# Tuning a minibinder against thymidylate synthase

The target was thymidylate synthase from Methanomicrobia, possibly a single domain of the enzyme. Its site comprised an N-terminal strand with a backbone edge available for pairing, flanked by helices and loops bearing hydrophobic and acidic side chains.

Target sequence: MAIVSEIHNDLLLELPTILNDSGIKAMIVPQESAAMIARPQVEEICDRERIEVVFPKPFCDLHLEPQDDKLLVQRFIAEFGIGRPEVRVEVDRRGRIAHVAVLRSASCGSTWFVAKQLESIEVENKRELYDRISESHHSYPCTASMEKDRELGDTILHRAGYIIRAAVEAVLL

Starting binder sequence: GVEERKRKAKEQARKLEKAMRERGIKLNKDVVVLAIPNGPITEEEREELKEYIREYLEEMRRRYQ

Predicted structure:
Amino acid sequence: MAIVSEIHNDLLLELPTILNDSGIKAMIVPQESAAMIARPQVEEICDRERIEVVFPKPFCDLHLEPQDDKLLVQRFIAEFGIGRPEVRVEVDRRGRIAHVAVLRSASCGSTWFVAKQLESIEVENKRELYDRISESHHSYPCTASMEKDRELGDTILHRAGYIIRAAVEAVLL
Amino acid sequence: GVEERKRKAKEQARKLEKAMRERGIKLNKDVVVLAIPNGPITEEEREELKEYIREYLEEMRRRYQ
Repeated sequence: MAIVSEIHNDLLLELPTILNDSGIKAMIVPQESAAMIARPQVEEICDRERIEVVFPKPFCDLHLEPQDDKLLVQRFIAEFGIGRPEVRVEVDRRGRIAHVAVLRSASCGSTWFVAKQLESIEVENKRELYDRISESHHSYPCTASMEKDRELGDTILHRAGYIIRAAVEAVLL
Repeated sequence: GVEERKRKAKEQARKLEKAMRERGIKLNKDVVVLAIPNGPITEEEREELKEYIREYLEEMRRRYQ
């Protein structure tokens, strides 16, 4: 597995062949900037070289759809617990968050940082909960771009923030 | 230059690896982090960076054996 954390586009087109020659059969290419890549061409080369490839936008959106047959990527997500955040929330008898367990995390550590900041918040106080998630995420040095992405219609950084918020909402509402 | 890009590439890859380890995510021999900073490159520089990538992948394979 290769994690391709920023690479010149011309080199990205040649990378599948280089990886295959080195015995590497999968790569993750996080889209952390608004820069365009030749994704169809990279995908075609990877298919030819029998290399699994994914383009999470951003890295913390790394996930597989049920129809995806990418066993090496699936194994990576399961083994390392990296990708689209999944959390479990423990609530005390007073209705406050006692602990947020991180089951799957963003690679940069933002999921862990946000999870820690939620401790002691009353779960019924939705405004405080959402404000704390937003403030915590924005204060963390995330690698996602603040440039507006045309495909998303928003910044990649804002996308990352909504992903962690959705993960918390899924277990509290 | 190429040497400056190689240095920055190693530094960026190491930063991501360190961040993952600090979160308790244990990398092993089956995972390599690769980065080459963006910017214009000549055809000659591109060939040199391709060779750097091959050497880097071989070094990472040996380091985690």

The 65-residue binder laid its own strand along target M1 to S5, with a helix on either side. Each trial edited the best design so far, called the incumbent, and was compared with it. All structures and outcomes here were computed, not measured.

## Trial 1: I25->V, I36->L, R46->K

Per the model, I25->V, I36->L and R46->K probably left recognition of the target intact. Binder V25 still lay against target F80 and I82, L36 added a backbone hydrogen bond to target S5, and K46 preserved the salt bridge to target E14. These conservative swaps largely reproduced the existing chemistry, and the starting design remained the incumbent.

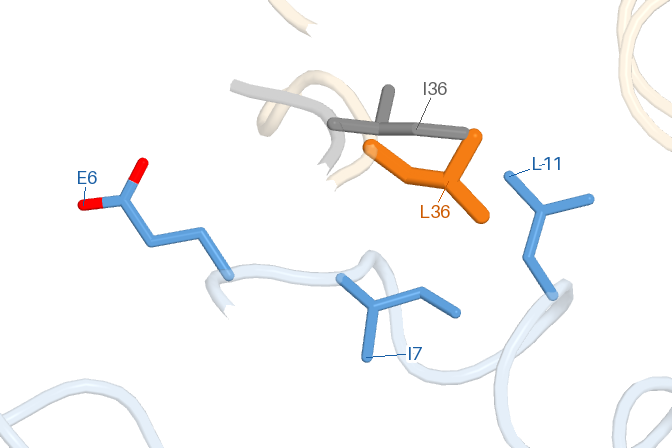
I36->L, with the old side chain gray, the new one orange, and target E6, I7 and L11 blue. These views use one predicted model apiece and draw its polar contacts as dashes; the description keeps to bonds found in a majority of the models.

## Trial 2: L34->I, P40->T, K50->A

The L34->I, P40->T, K50->A form was predicted to grip the target less tightly. On the binder's strand, I34 kept its backbone pairing but lost leucine's contact with target L15. In the second helix, A50 gave up the salt bridge to target E14 and most contact with target I18. Binder position 40 had no lasting contact either way, so the other edits were the likelier causes.

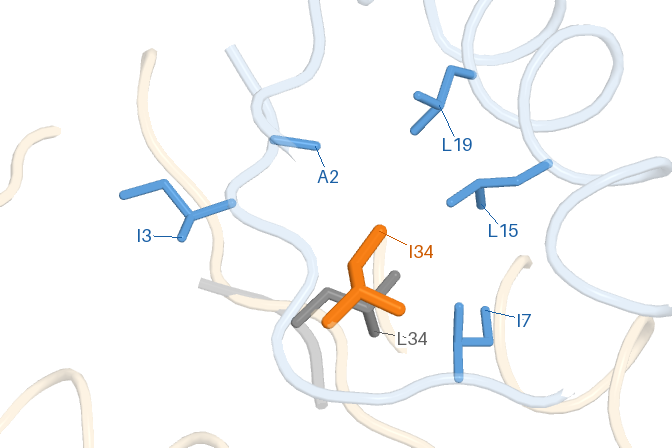
L34->I beside target I3, L15 and L19.

## Trial 3: Q12->R, L57->I

The binder was altered by Q12->R and L57->I, and its modelled grip tightened. In the first helix, R12 exchanged a hydrogen bond to the backbone of target S5 for a salt bridge with target E6. Binder I57 kept target I24 but let go of target L19. The new charge pair was a plausible, though untested, source of the gain. Both edits were carried forward.

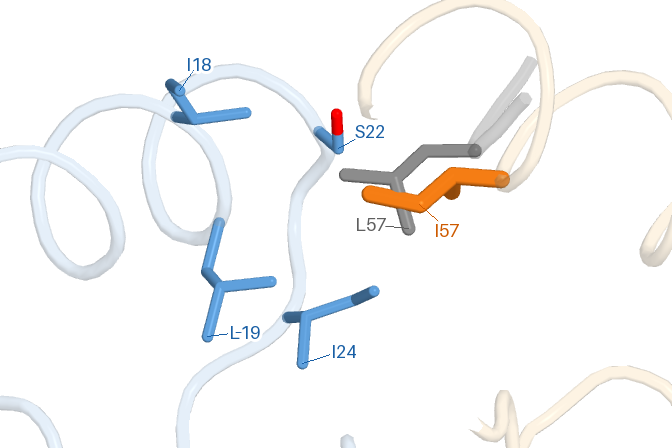
L57->I beside target I18, L19 and I24.

## Trial 4: L16->W, A19->M

Predicted engagement of the target by the L16->W, A19->M variant persisted essentially unchanged. Both first-helix positions had only grazed the target. Now W16 reached target S5 and F59, and M19 reached target C108, while binder M20 lost target S107. Extra contact brought no clear benefit, and the incumbent stayed.

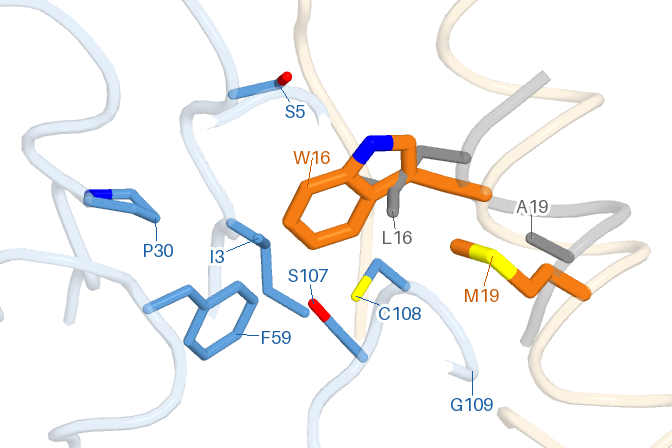
L16->W and A19->M near target S5, F59 and C108.

## Trial 5: M20->T, I25->W, K50->I

Computed binding after M20->T, I25->W and K50->I was, tentatively, reduced. The shorter T20 left target I3 and S107 for target F80 and I82, while bulky W25 lost target I82. Binder I50 retained lysine's packing but, being uncharged, could not form its salt bridge with target E14. Any of these changes could have contributed, and none was kept.

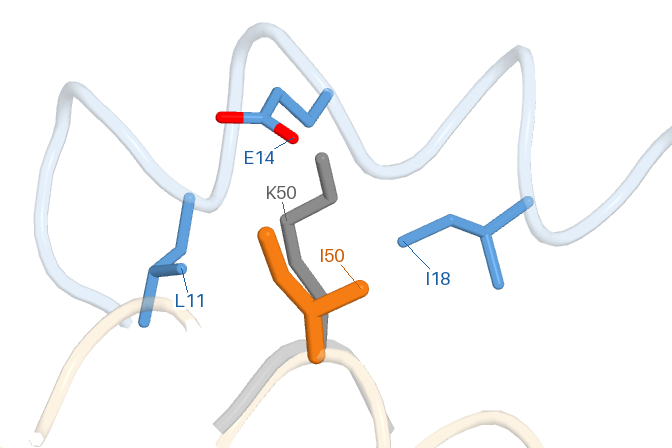
K50->I facing target L11, E14 and I18.

## Trial 6: A19->L, I36->R, K50->H

Versus the incumbent, the A19->L, I36->R, K50->H variant was predicted to bind far worse. It could not be placed reliably on the target, so its contacts offered no explanation. Judging from the incumbent, R36 would have brought charge beside hydrophobic target I7 and L11, and a mostly neutral H50 would have paired poorly with target E14.

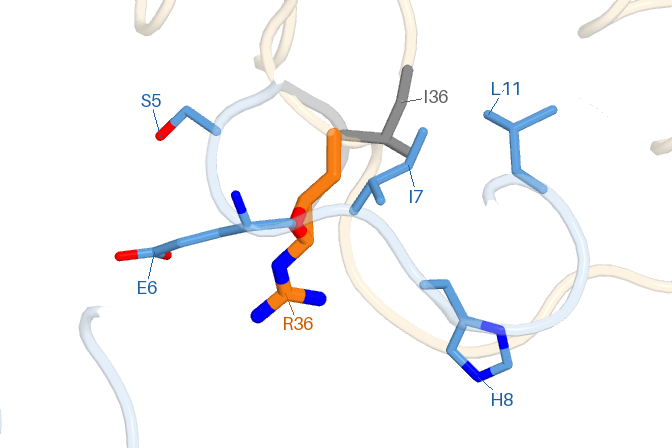
I36->R near target I7, H8 and L11.

## Trial 7: A19->Q, R23->A, I36->L

Per the model, A19->Q, R23->A and I36->L probably enhanced recognition of the target. Binder Q19 settled against target C108, and L36 extended its loop's hydrophobic contacts to target V4 and L12. Binder A23 surrendered arginine's hydrogen bond to target Y140 and most contact with target G109 and W112. Since I36->L had also featured in the neutral first trial, its value may have depended on context. All three edits entered the incumbent.

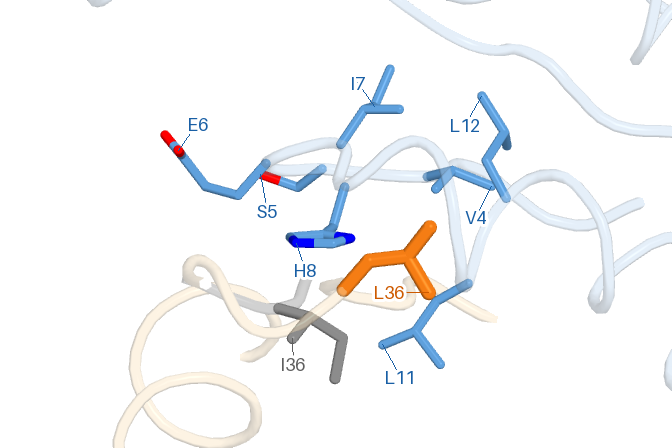
I36->L among target V4, I7, L11 and L12.

## Trial 8: G39->F, R46->Y

The G39->F, R46->Y form was expected to hold the target less tightly. Binder Y46 lay against target D10, L11 and E14, which arginine by then only brushed, and hydrogen-bonded to the glutamate. However, F39 lost the backbone hydrogen bond to target H8. Glycine may have allowed a loop shape that phenylalanine could not readily adopt.

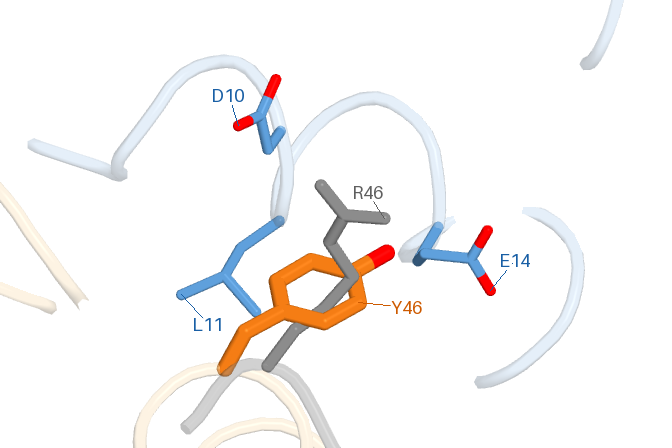
R46->Y facing target D10, L11 and E14.

## Trial 9: D30->E, V32->R

The binder was altered by D30->E and V32->R, and its predicted grip loosened sharply. Backbone pairing survived, but the longer E30 brought its negative charge close to target E79, and R32 put a large charged group on a hydrophobic strand. Either could have unsettled the fit. Elsewhere, binder L36 lost target L11, and binder R61 lost target I24.

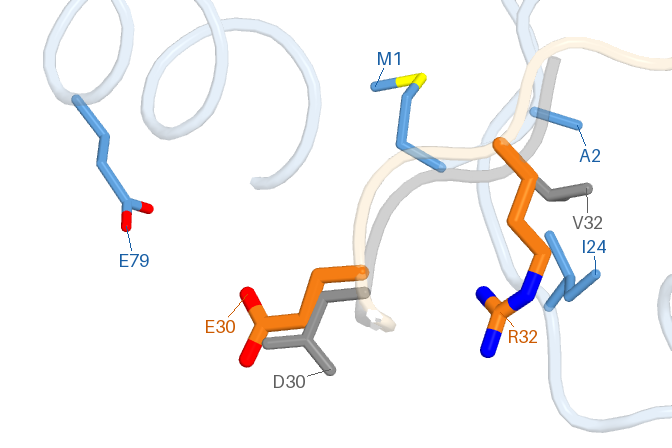
V32->R and D30->E near target M1, A2, I24 and E79.

## Trial 10: L49->A, K50->Q

Modelled engagement by the L49->A, K50->Q variant waned greatly. Binder A49 still touched target L11, though with less hydrophobic surface to offer, and Q50 replaced the salt bridge to target E14 with a hydrogen bond. Binder L36 also slipped off target L11. Thinner packing and lost charge attraction probably weakened the junction between the helices.

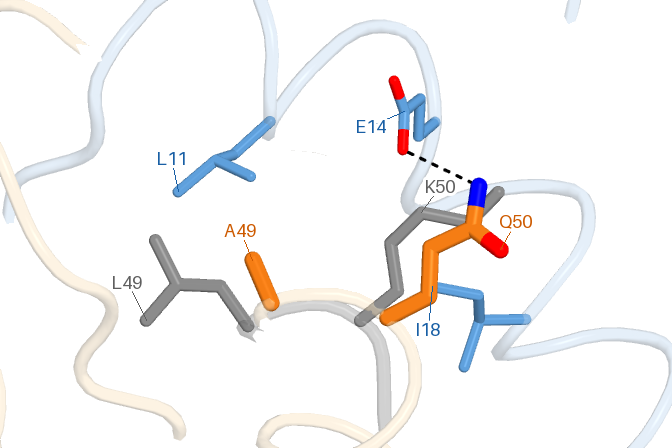
K50->Q and L49->A facing target L11, E14 and I18.

## Trial 11: L34->Y, K50->H, R61->Y

Predicted binding after L34->Y, K50->H and R61->Y was, tentatively, much reduced. No dependable arrangement of the complex emerged, leaving the cause unresolved. In the incumbent, L34 had rested on target L15, K50 had paired with target E14, and R61 had hydrogen-bonded to the backbone of target S22. The edits put all of these at risk together.

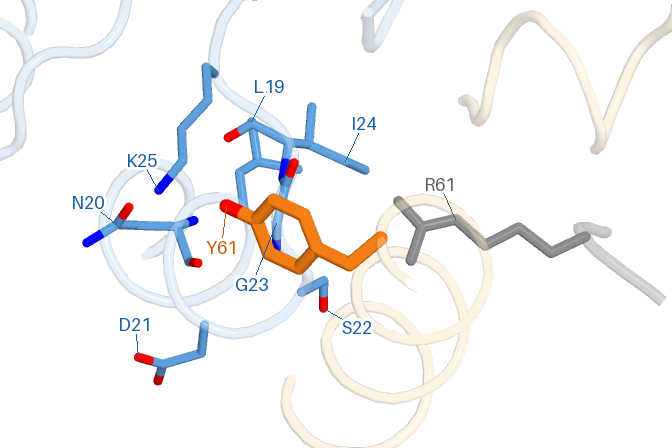
R61->Y, with the variant laid onto the incumbent's pose, near target S22, G23 and I24.

## Trial 12: R12->G, K26->L, V33->F

Versus the incumbent, the R12->G, K26->L, V33->F variant was computed to bind about equally well. Binder G12 lost the salt bridge to target E6, L26 stayed at the fringe of target F80, and F33 met target I3 as valine had. Either that bridge was dispensable or new contacts compensated, including binder L36 with target H8. The incumbent stayed.

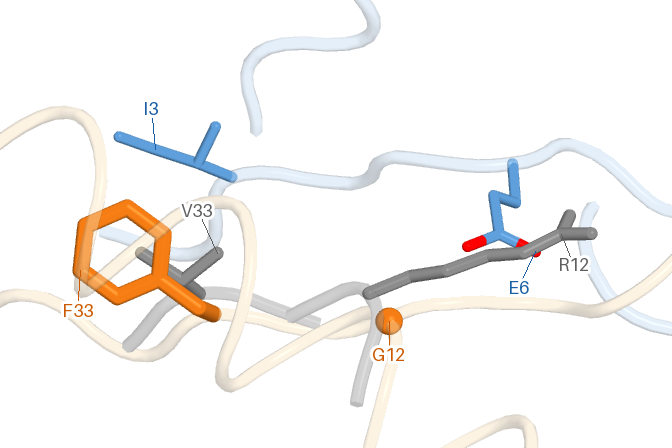
R12->G and V33->F near target I3 and E6.

## Trial 13: V32->A, L34->F

Per the model, V32->A and L34->F probably impaired recognition of the target severely. The strand kept its backbone hydrogen bonds, and F34 touched target A2 and V4 as well as L15, so the contacts did not explain the drop. The ring may have crowded a space suited to leucine, or alanine, a poorer strand former than valine, may have destabilized the binder's strand.

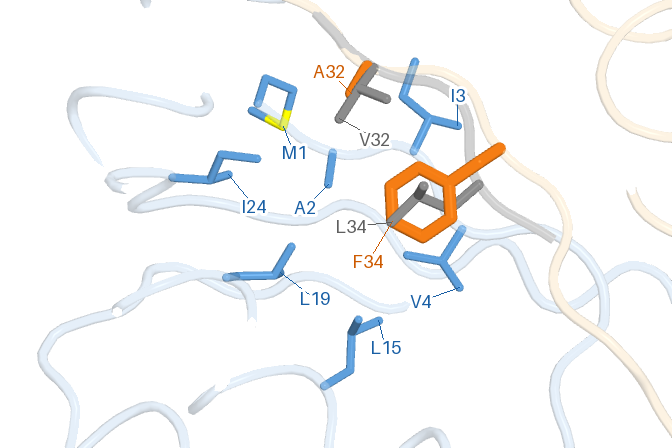
L34->F and V32->A near target A2, V4 and L15.

## Trial 14: A9->M, I25->V, R46->K

The A9->M, I25->V, R46->K form was predicted to grip the target more tightly. Binder K46 rested against target D10 and restored the salt bridge to target E14, V25 retained only target I82, and M9 made no lasting contact. Lysine may have helped here because the incumbent's arginine had lost the bridge it still held in the first trial, though no variant isolated this. All three edits were carried forward.

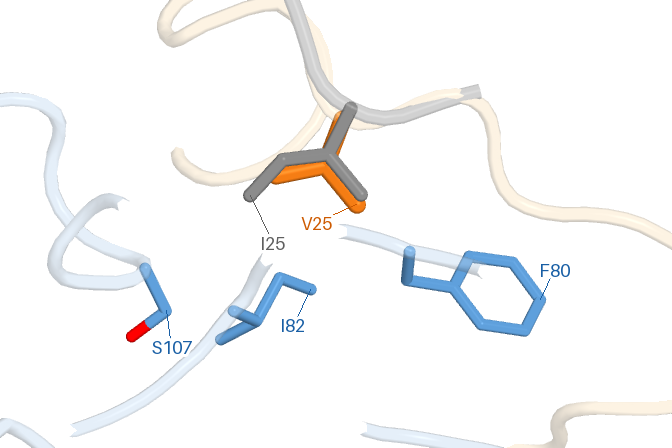
I25->V near target F80, I82 and S107.

## Trial 15: A35->E, L36->R, K50->I

The binder was altered by A35->E, L36->R and K50->I, and its computed grip loosened greatly. Binder E35 gained a hydrogen bond to target S5, but R36 abandoned target V4, H8 and L12, and I50 again forfeited the salt bridge to target E14. Those losses apparently outweighed the new polar contact.

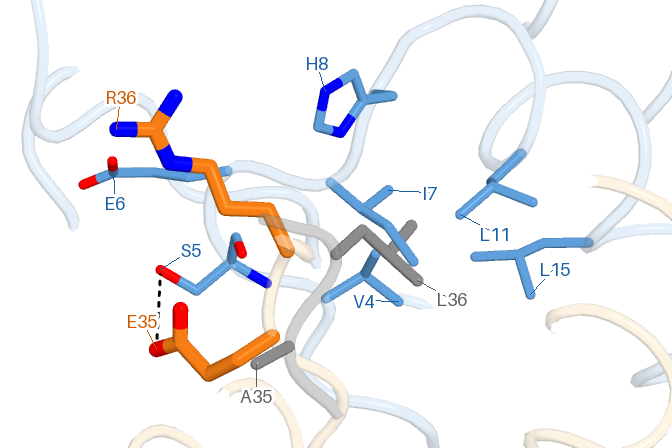
L36->R and A35->E near target V4, S5, E6 and H8.

## Trial 16: A23->G, L36->R, L49->M

Predicted engagement by the A23->G, L36->R, L49->M variant waned. Binder G23 remained peripheral and M49 kept target L11, while R36 gained a backbone bond to target S5 but lost hydrophobic target V4 and L12. That loss was a likely cause, although glycine could also have softened the first helix, and binder E43 drew near the similarly charged target D10.

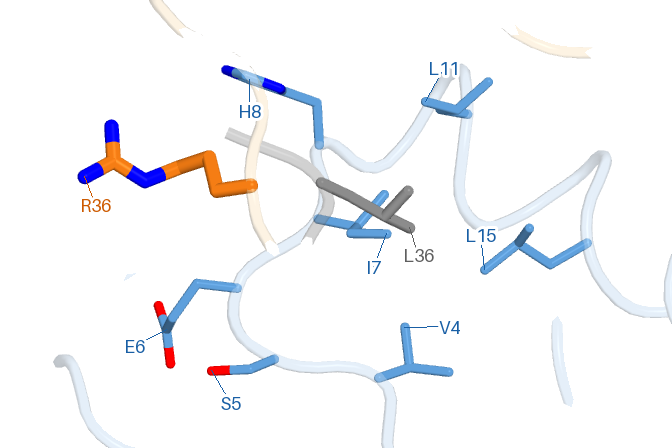
L36->R near target V4, S5, E6 and H8.

## Trial 17: R12->K, A23->I

Modelled binding after R12->K and A23->I was, tentatively, unchanged. Binder K12 formed a salt bridge with target E6, which arginine by then merely lay against, and I23 made firmer contact with target S107. Binder N28 meanwhile lost target F80. The exchanges seemed to offer no net advantage, so the incumbent stayed.

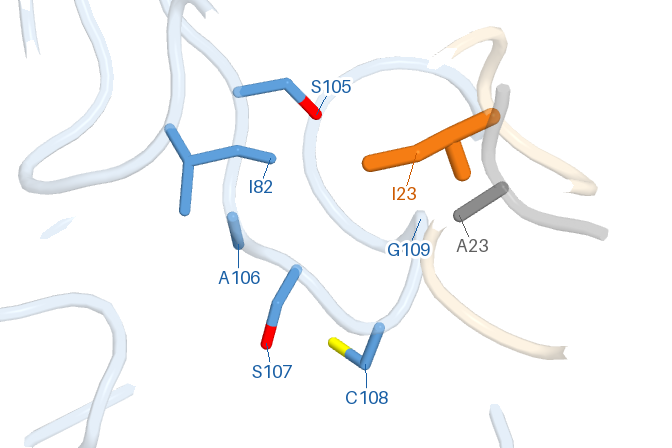
A23->I near target S107, C108 and G109.

## The resulting design

The best design came from trial 14 and carried A9->M, Q12->R, A19->Q, R23->A, I25->V, I36->L, R46->K and L57->I. It was predicted to bind far better than the start, with a confidently modelled interface.

Final binder sequence: GVEERKRKMKERARKLEKQMREAGVKLNKDVVVLALPNGPITEEEKEELKEYIREYIEEMRRRYQ

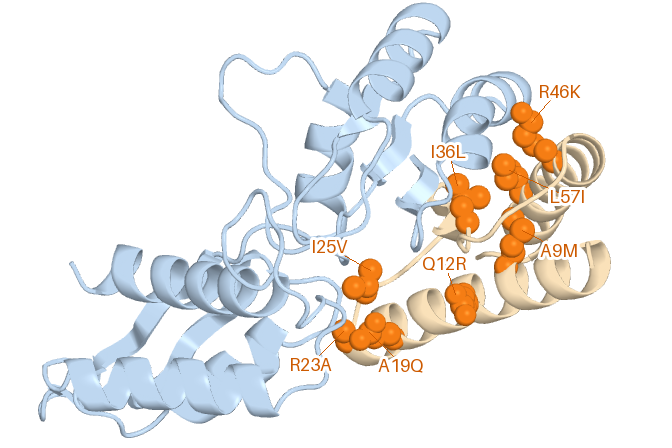
The final complex, with the target pale blue, the binder pale orange, and side chains that differ from the start as orange spheres.

## What this target wanted from a binder

The predictions favored a strand paired with target M1, I3 and S5 through the backbone of binder D30, V32 and L34. Moderately sized hydrophobic side chains supported it: V31 against target F76 and F80, L34 against target L15, and L36 against target V4 and L12. A glycine at binder position 39 kept the loop bonded to target H8.

Along the second helix, they favored L49 against target L11, I57 against target I24, and lysines at positions 46 and 50 around target E14. Binder positions 12, 19 and 23 tolerated more variety.

Every variant that replaced binder K50, L34 or V32, or put arginine at position 36, fared worse, as did the one bringing an acid close to target E79. These edits always came with others, so avoiding them rested on inference. Overall, the predictions favored well-fitting aliphatic packing and complementary charge over added bulk.